# Mutating a nanobody against a Campylobacter type II secretion system protein

A glutamate on a loop of the target, a type II secretion system protein from Campylobacter, met side chains from both CDR1 and CDR2, the first two binding loops of the starting nanobody. Nearby strands offered lysines, a tyrosine and a leucine. All structures and outcomes here were computed, and none was measured in an experiment.

Target sequence: MNFNDILAGLGYTPNDALVDQAKRILSNADLDDAKISHILALNEKLKVFSGFVAMSNSEDVFKIKCESASKEDKDGFNDLVKEWASKYRFKVKKLDGKETYYVLGWE

Starting nanobody: QVQLVESGGGLVQSGDSLRLSCTASGRPVSSLIMGWYRQAPGKRRELVADISRSGSIDYADSVKGRFTISRDNTKDTVYLQMNSLKPEDTAVYYCNAIDFGTRSDYWGKGTQVTVSS

A model of the two together, with the target as the first chain:
Amino acid sequence: MNFNDILAGLGYTPNDALVDQAKRILSNADLDDAKISHILALNEKLKVFSGFVAMSNSEDVFKIKCESASKEDKDGFNDLVKEWASKYRFKVKKLDGKETYYVLGWE
Amino acid sequence: QVQLVESGGGLVQSGDSLRLSCTASGRPVSSLIMGWYRQAPGKRRELVADISRSGSIDYADSVKGRFTISRDNTKDTVYLQMNSLKPEDTAVYYCNAIDFGTRSDYWGKGTQVTVSS
């Protein structure tokens, strides 16, 4: 899977700077094609909770965020991320007090 | 491995200031995402402030304008300056480091901050 396809799957318009950032993120977290496919699939599933996967503006990391103010959506979002990370063996770090996770890698 | 040691907690009066320190070893602090969390009795642990490797800073809404996170790369130390303390700030404060090299995060043992009215 090339970086342009990954970026488009996350809703970006690809350019050289975004491709360079995506390369660093995949390297930092040791993400192969199978893991990237799981991340893209998660991105689609999160939409029901107003959630998404994005590249962080301040770090070379994928973030998983929820932007809903609804407690029901936040609970569904957190349950989905936890179940997904356990199923596919992702290492995630939740920023407690935010509806945000960093994807650190996998096991 | 990253080891984190917090210091600077204590008992203070409402309106006082405290400065917490967190010293990292095993990795340069400049290579880590550093953050302060707190946990009050009976509550979930919450992010207070973090500083990215590039120096970008974020704060919890409850502490904006009162708390300041800073980093001294030459001392491998992160600080939390806490001004205008309130009883609601009473908690154990924990330092956290995210290390992409080990793909893990690490916690200090925490330091107690108690703010009396």

Residues are numbered sequentially along each chain, without an antibody numbering scheme. The glutamate was target E59, contacted by binder I33, S52 and R53. In CDR3, binder I98 and F100 lay against target K93, Y102, L104 and V61 between them, while binder D105 formed a salt bridge with target K93. The nanobody framework met the loop carrying target D96 and K98.

Every mutation was in the binder. Each variant was compared with the parent sequence, meaning the best design up to that point.

## R103N and S104I

When R103N and S104I were applied, predicted binding went down. In CDR3, R103 had hydrogen-bonded to the backbone of target N28 and rested against target D30 and L104, whereas S104 only grazed the target. The variant could not be placed reliably, leaving its contacts unknown. Asparagine may have lacked arginine's reach, but the two mutations were not separated. Neither was kept.

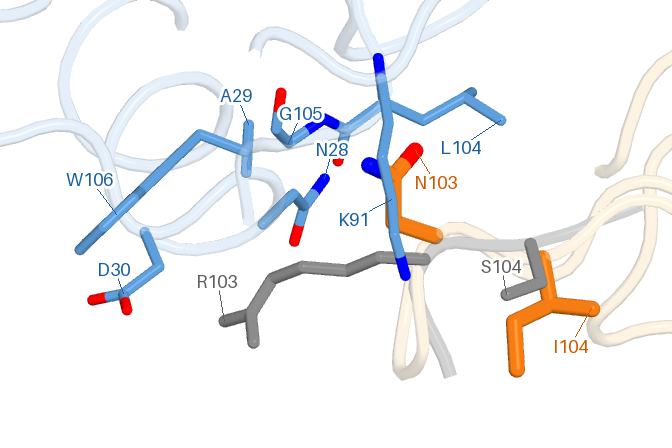
R103N and S104I laid onto the parent's pose, with old side chains in gray, new ones in orange, and target residues, including N28, D30, K91 and L104, in blue. Throughout, dashed lines are the polar contacts of just the one model drawn; the discussion ignores those that don't recur across predictions.

## S52Q and T102S

For the variant with S52Q and T102S, the predicted strength of binding grew. In CDR2, Q52 stayed against target E59 but lost the hydrogen bond that serine had made. In CDR3, S102 brushed target K91, as threonine had. Binder I33 also lost contact with target Y102, and binder S54 lost its hydrogen bond to the backbone of target S58. These losses did not explain the gain, and neither mutation could be credited alone. Both entered the parent sequence.

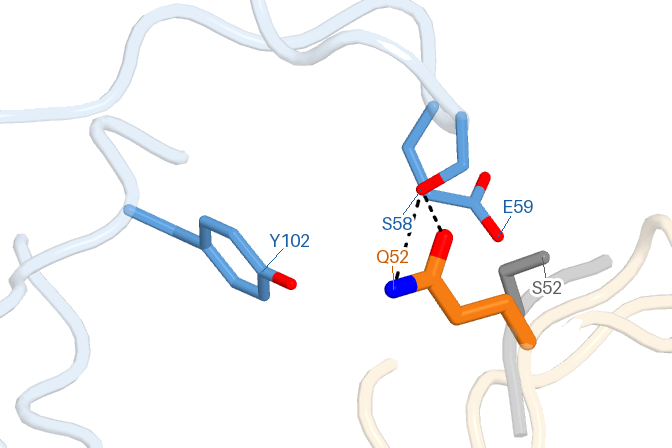
S52Q beside target S58, E59 and Y102.

## I33T and S56A

I33T with S56A gave a worse predicted binder. In CDR1, threonine replaced isoleucine's packing against target E59 with a hydrogen bond, while in CDR2, A56 gave up a faint contact with target S58. Binder R53 gained a hydrogen bond to the E59 backbone, and binder F100 reached target Y102. Added contacts thus did not guarantee improvement, perhaps because a polar group must shed water to bond at an interface. The pair was dropped.

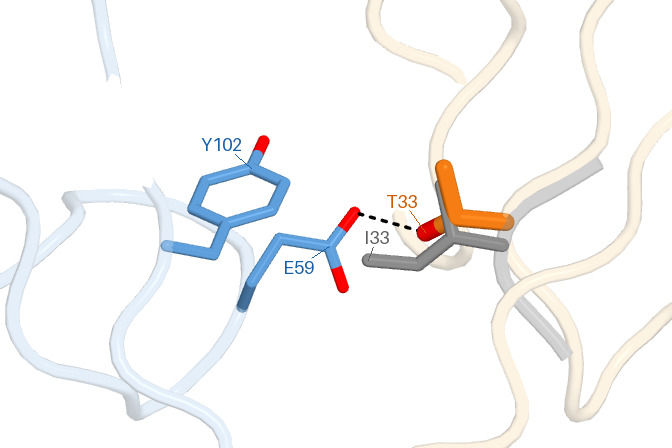
I33T with target E59 and Y102.

## S104N

The S104N variant was expected to bind the target worse. In the current parent, this CDR3 serine hydrogen-bonded to target K91, and asparagine did the same. The contacts therefore offered no explanation, although the larger amide may have fitted the loop less comfortably. Serine stayed.

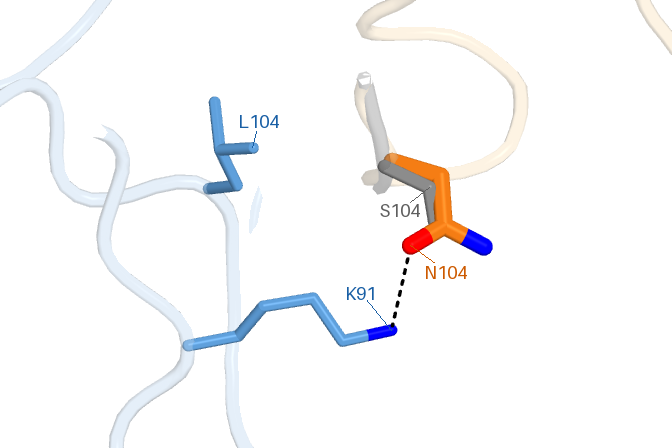
S104N near target K91 and L104.

## S54G and I98F

Following S54G and I98F, the nanobody was predicted to bind far more weakly. S54 in CDR2 had only skimmed target S58 and E59, but I98 in CDR3 had nestled against target K93, Y102 and L104. No dependable pose emerged. A rigid phenyl ring might have crowded that strand surface, and glycine might have loosened CDR2. The parent sequence was unchanged.

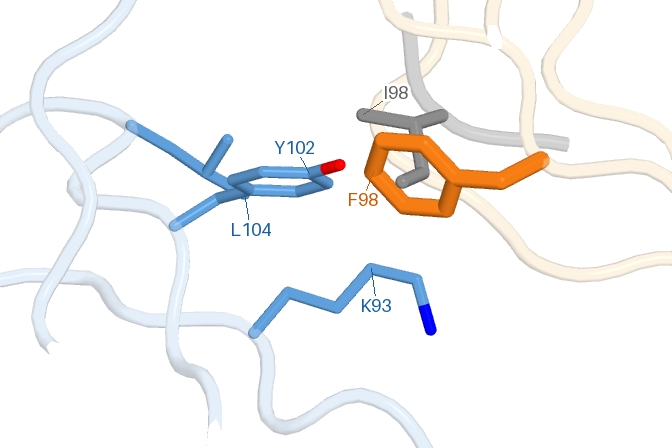
I98F against target K93, Y102 and L104.

## D105W

With D105W in place, the target was predicted to be held much more weakly. D105 in CDR3 had lain against target K93 and paired with its positive charge. Tryptophan cannot form that salt bridge and needs far more room, so either change could explain why the variant found no convincing placement. Aspartate was retained.

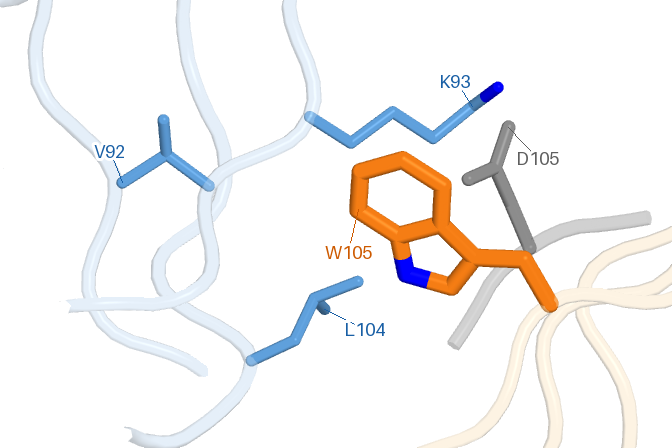
D105W beside target V92, K93 and L104.

## I33K and R103N

When I33K and R103N were introduced, computed binding fell sharply. I33 had leaned on target E59. R103 had touched target D30 and L104, bonded to the backbone of target N28, and used its own backbone to bond to target K91. A lysine near a glutamate looks attractive on paper, but there was no trustworthy pose to show a salt bridge. Either mutation could have caused the loss, and both were discarded.

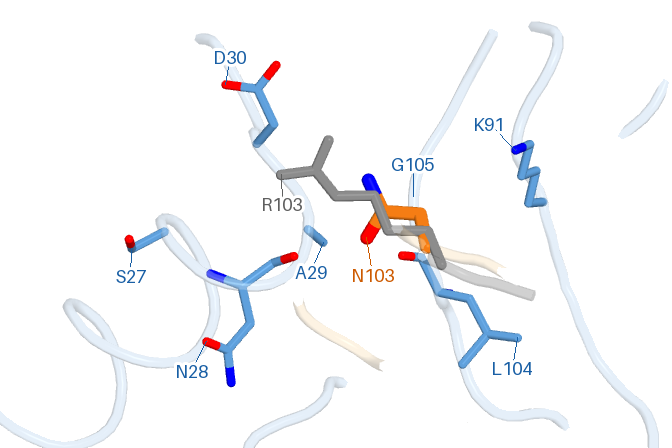
R103N among target S27, N28, A29, D30, K91 and L104.

## R53T and D105I

For the R53T and D105I variant, modelled binding strength shrank greatly. R53 in CDR2 had made a salt bridge and a backbone hydrogen bond with target E59, and D105 had paired with target K93. The new arrangement was uncertain, but neither replacement carries a charge. Losing salt bridges on two separate parts of the site was a plausible cause. The parent sequence stood.

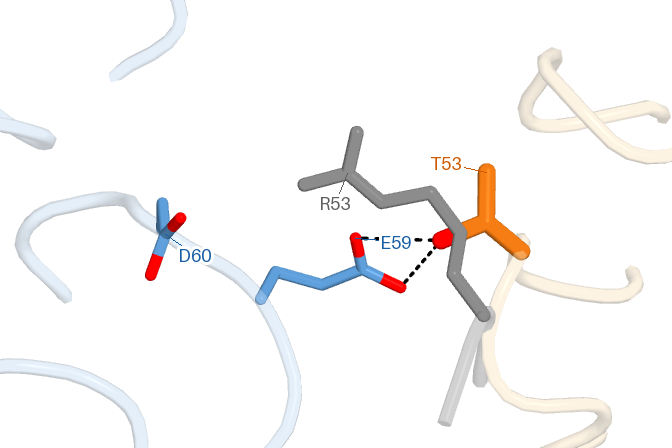
R53T beside target E59 and D60.

## S54L

S54L gave a better predicted binder. The CDR2 serine had been marginally in touch with target S58 and E59, and leucine made no lasting contact with the target at all. Direct contacts did not account for the gain, and an effect on the shape of the loop was only a possibility. S54L joined S52Q and T102S in the parent sequence.

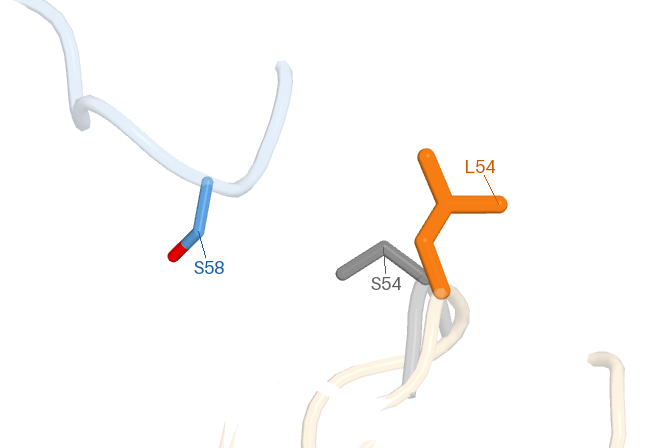
S54L near target S58.

## S102R

The S102R variant was expected to bind the target far worse. Serine at this CDR3 position had brushed target K91, while arginine found no steady partner. Elsewhere, binder I33 regained contact with target Y102. Such small changes did not explain so large a loss. A long, positive side chain may have disturbed CDR3 or been unwelcome near the target's lysines. The mutation was not kept.

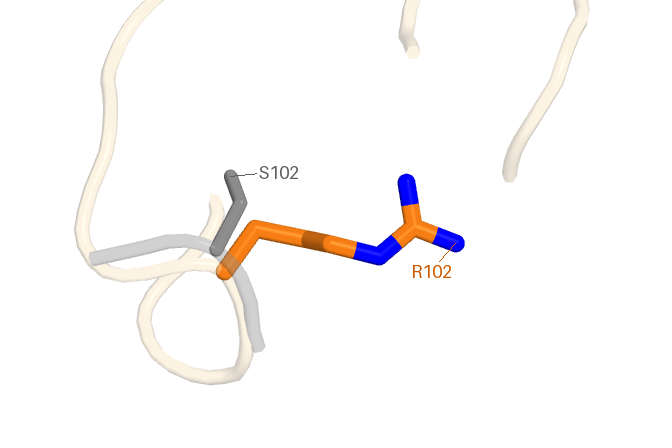
S102R, with no target residue close enough to be drawn.

## R103T and D105W

Following R103T and D105W, the nanobody bound far more weakly in the prediction, and its position on the target was unresolved. In this parent, R103 had hydrogen-bonded to the backbones of target S27 and N28 and lain along target A29, D30 and L104. Threonine is probably too short to do the same. However, D105W, which removed the charge paired with target K93, had already been very damaging alone, so the cost of R103T could not be judged. Both were set aside.

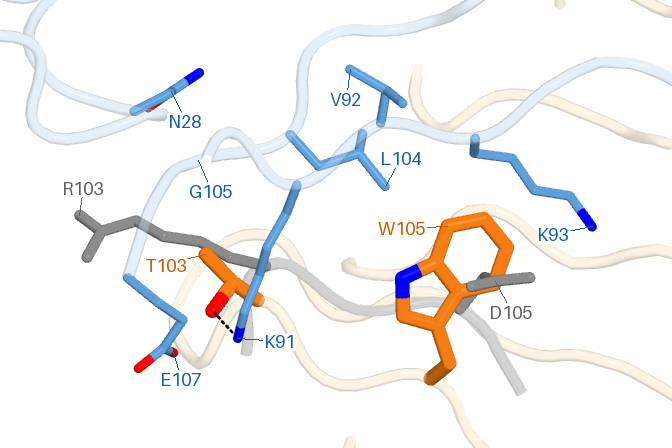
R103T and D105W with target N28, K91, K93 and L104.

## I33L

With I33L substituted, the target was expected to be held far less tightly. Isoleucine had packed against target E59, and the leucine variant yielded no reliable pose. These side chains have the same size and similar hydrophobicity, but isoleucine branches at the beta carbon and leucine one carbon farther out. The result suggested that exact shape mattered at this CDR1 position, so even a conservative swap could be costly. Isoleucine stayed.

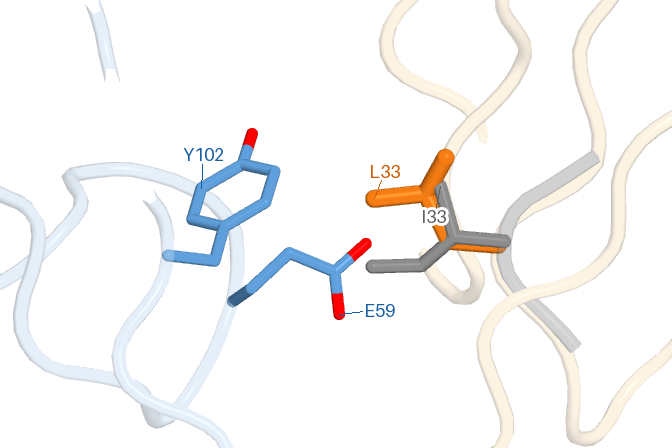
I33L next to target E59 and Y102.

## I33Y and N96D

When I33Y and N96D were applied, predicted binding dropped steeply, with no credible placement of the nanobody. Tyrosine put a broad ring where isoleucine had met target E59. At the base of CDR3, N96 had made only glancing contact with target K93. Aspartate might have attracted that lysine, but any such benefit did not rescue the pair. The earlier I33L result made position 33 a reasonable suspect, without clearing N96D. Neither was carried forward.

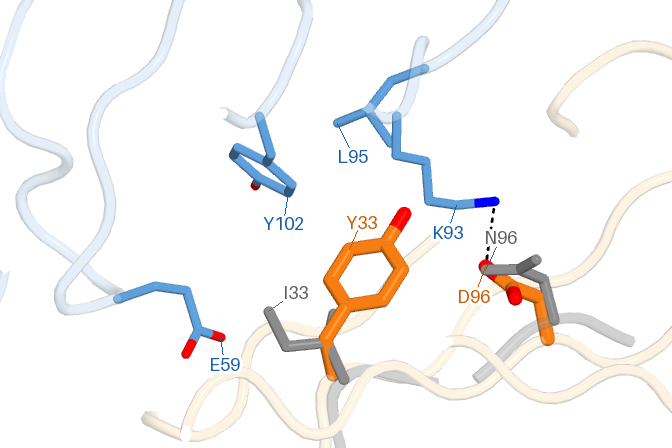
I33Y and N96D with target E59, K93, L95 and Y102.

## S102F

For the S102F variant, computed binding strength shrank severely. Serine had scarcely reached target K91, yet phenylalanine left the complex without a well-defined pose. Since both an uncharged ring and a charged arginine had fared poorly here, bulk was a better shared explanation than charge. CDR3 may have needed a small residue here to hold its shape, and the parent sequence kept serine.

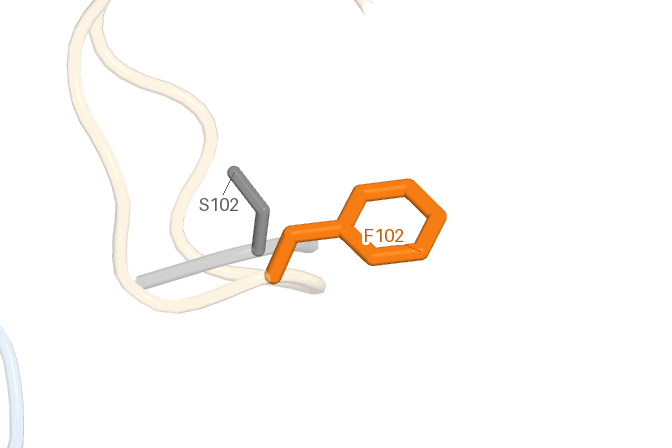
S102F, with no target residue near enough to appear.

## I33L and R103L

I33L with R103L gave a far worse predicted binder, whose contacts could not be assigned. Leucine at 103 could offer a nonpolar surface, but none of arginine's side-chain hydrogen bonds to the backbones of target S27 and N28. Still, I33L, beside target E59, had produced a large loss by itself, so this variant said little about R103L. The parent sequence remained as it was.

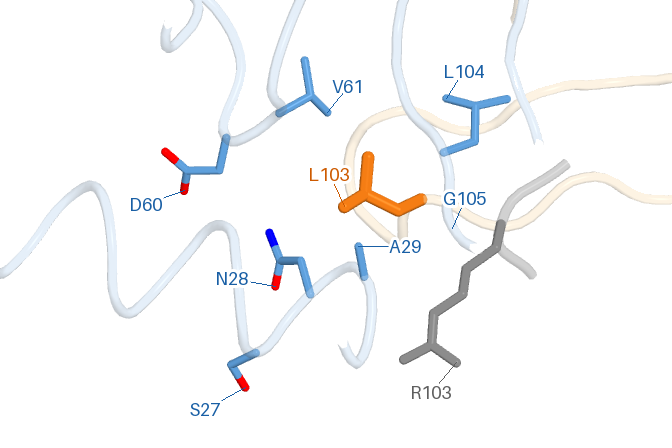
R103L near target S27, N28, A29, V61 and L104.

## F100L

The F100L variant was expected to bind the target better. In CDR3, phenylalanine had touched target E59, V61 and L104, whereas leucine kept only the contact with V61. Binder Q52 also came to rest against target S58. Leucine is a suitable nonpolar partner for valine, and its smaller size may have let the neighboring loops settle more favorably. F100L was added to the parent sequence.

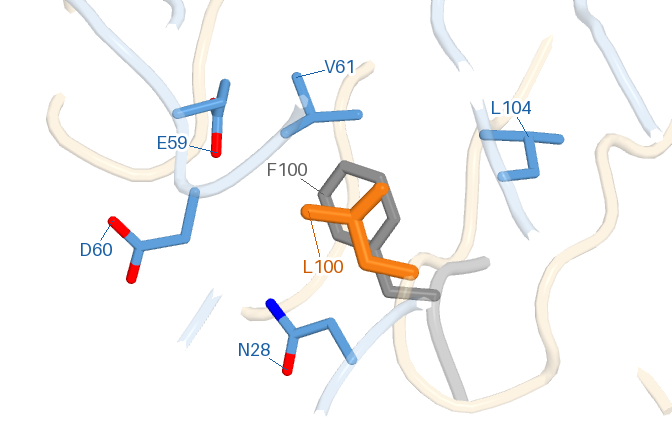
F100L with target E59, V61 and L104.

## I98A

Following I98A, the nanobody was predicted to bind much more weakly and could not be positioned with confidence. I98 had packed against target K93 and Y102, where the lysine's hydrocarbon stem and the tyrosine ring offer nonpolar surface. Alanine's methyl group probably left that surface poorly covered. Together with the less clear-cut I98F pair, this suggested a preference for a medium-sized hydrophobic side chain. Isoleucine was retained.

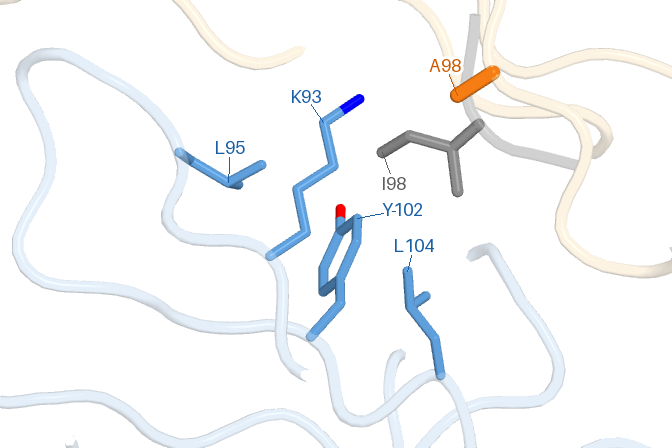
I98A facing target K93, L95, Y102 and L104.

## N96E and S104Q

With N96E and S104Q in place, the modelled hold on the target was far weaker. N96 had lightly touched target K93, and S104 had hydrogen-bonded to target K91. Both replacements could in principle interact with lysine, but no reliable pose showed them doing so. Their extra length may have strained CDR3, though the loss could not be assigned to either one. Both were dropped.

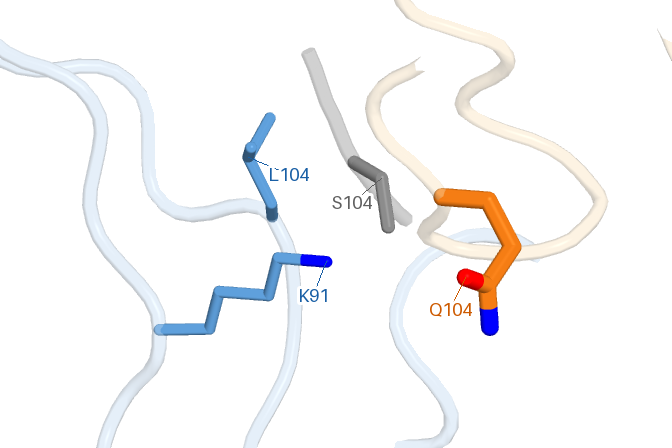
S104Q beside target K91 and L104.

## L100K

When L100K was applied, predicted binding went down steeply. Leucine had rested on target V61, and the lysine variant had no dependable pose. Burying a charge against valine costs hydration without supplying a counter-charge, which plausibly explained why lysine fared so poorly where phenylalanine and leucine had been accommodated. Leucine stayed.

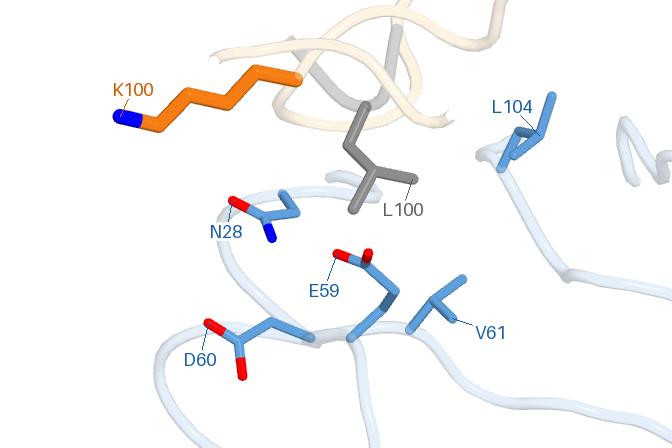
L100K laid onto the parent's pose, near target E59, D60, V61 and L104.

## The final design

The best design carried S52Q, S54L, F100L and T102S. It was predicted to bind far better than the starting nanobody, although its interface was modelled with only moderate confidence.

Final sequence: QVQLVESGGGLVQSGDSLRLSCTASGRPVSSLIMGWYRQAPGKRRELVADIQRLGSIDYADSVKGRFTISRDNTKDTVYLQMNSLKPEDTAVYYCNAIDLGSRSDYWGKGTQVTVSS

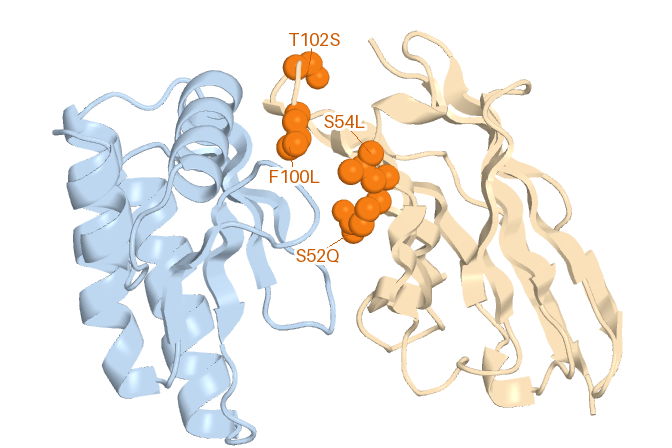
The final complex, with the target in pale blue, the binder in pale orange, and the side chains that differ from the start as orange spheres.

## What this target wants from a binder

The predictions favored complementary charges spread across the site. In the final model, binder R53 paired with target E59, binder D105 with target K93, binder R45 with target D96, and binder D58 with target K98. Binder R103 reached the backbones of target S27 and N28, while binder Y37 and L47 met the loop around target D96. The evidence varied in strength: D105 was mutated alone, R53 and R103 only alongside other positions, and the rest of these not at all.

Between those polar contacts, the predictions favored medium-sized aliphatic side chains: isoleucine at binder position 33 against target E59, isoleucine at 98 against target K93 and Y102, and leucine at 100 against target V61. Serine suited binder positions 102 and 104, near target K91. Leucine was favored at 54 for reasons the contacts did not reveal, and glutamine at 52 was supported only together with T102S.

The changes to avoid, according to the predictions, were altered branching at 33, truncation at 98, a positive charge at 100, bulk at 102, a larger side chain at 104, and replacement of the aspartate at 105 with a hydrophobic residue.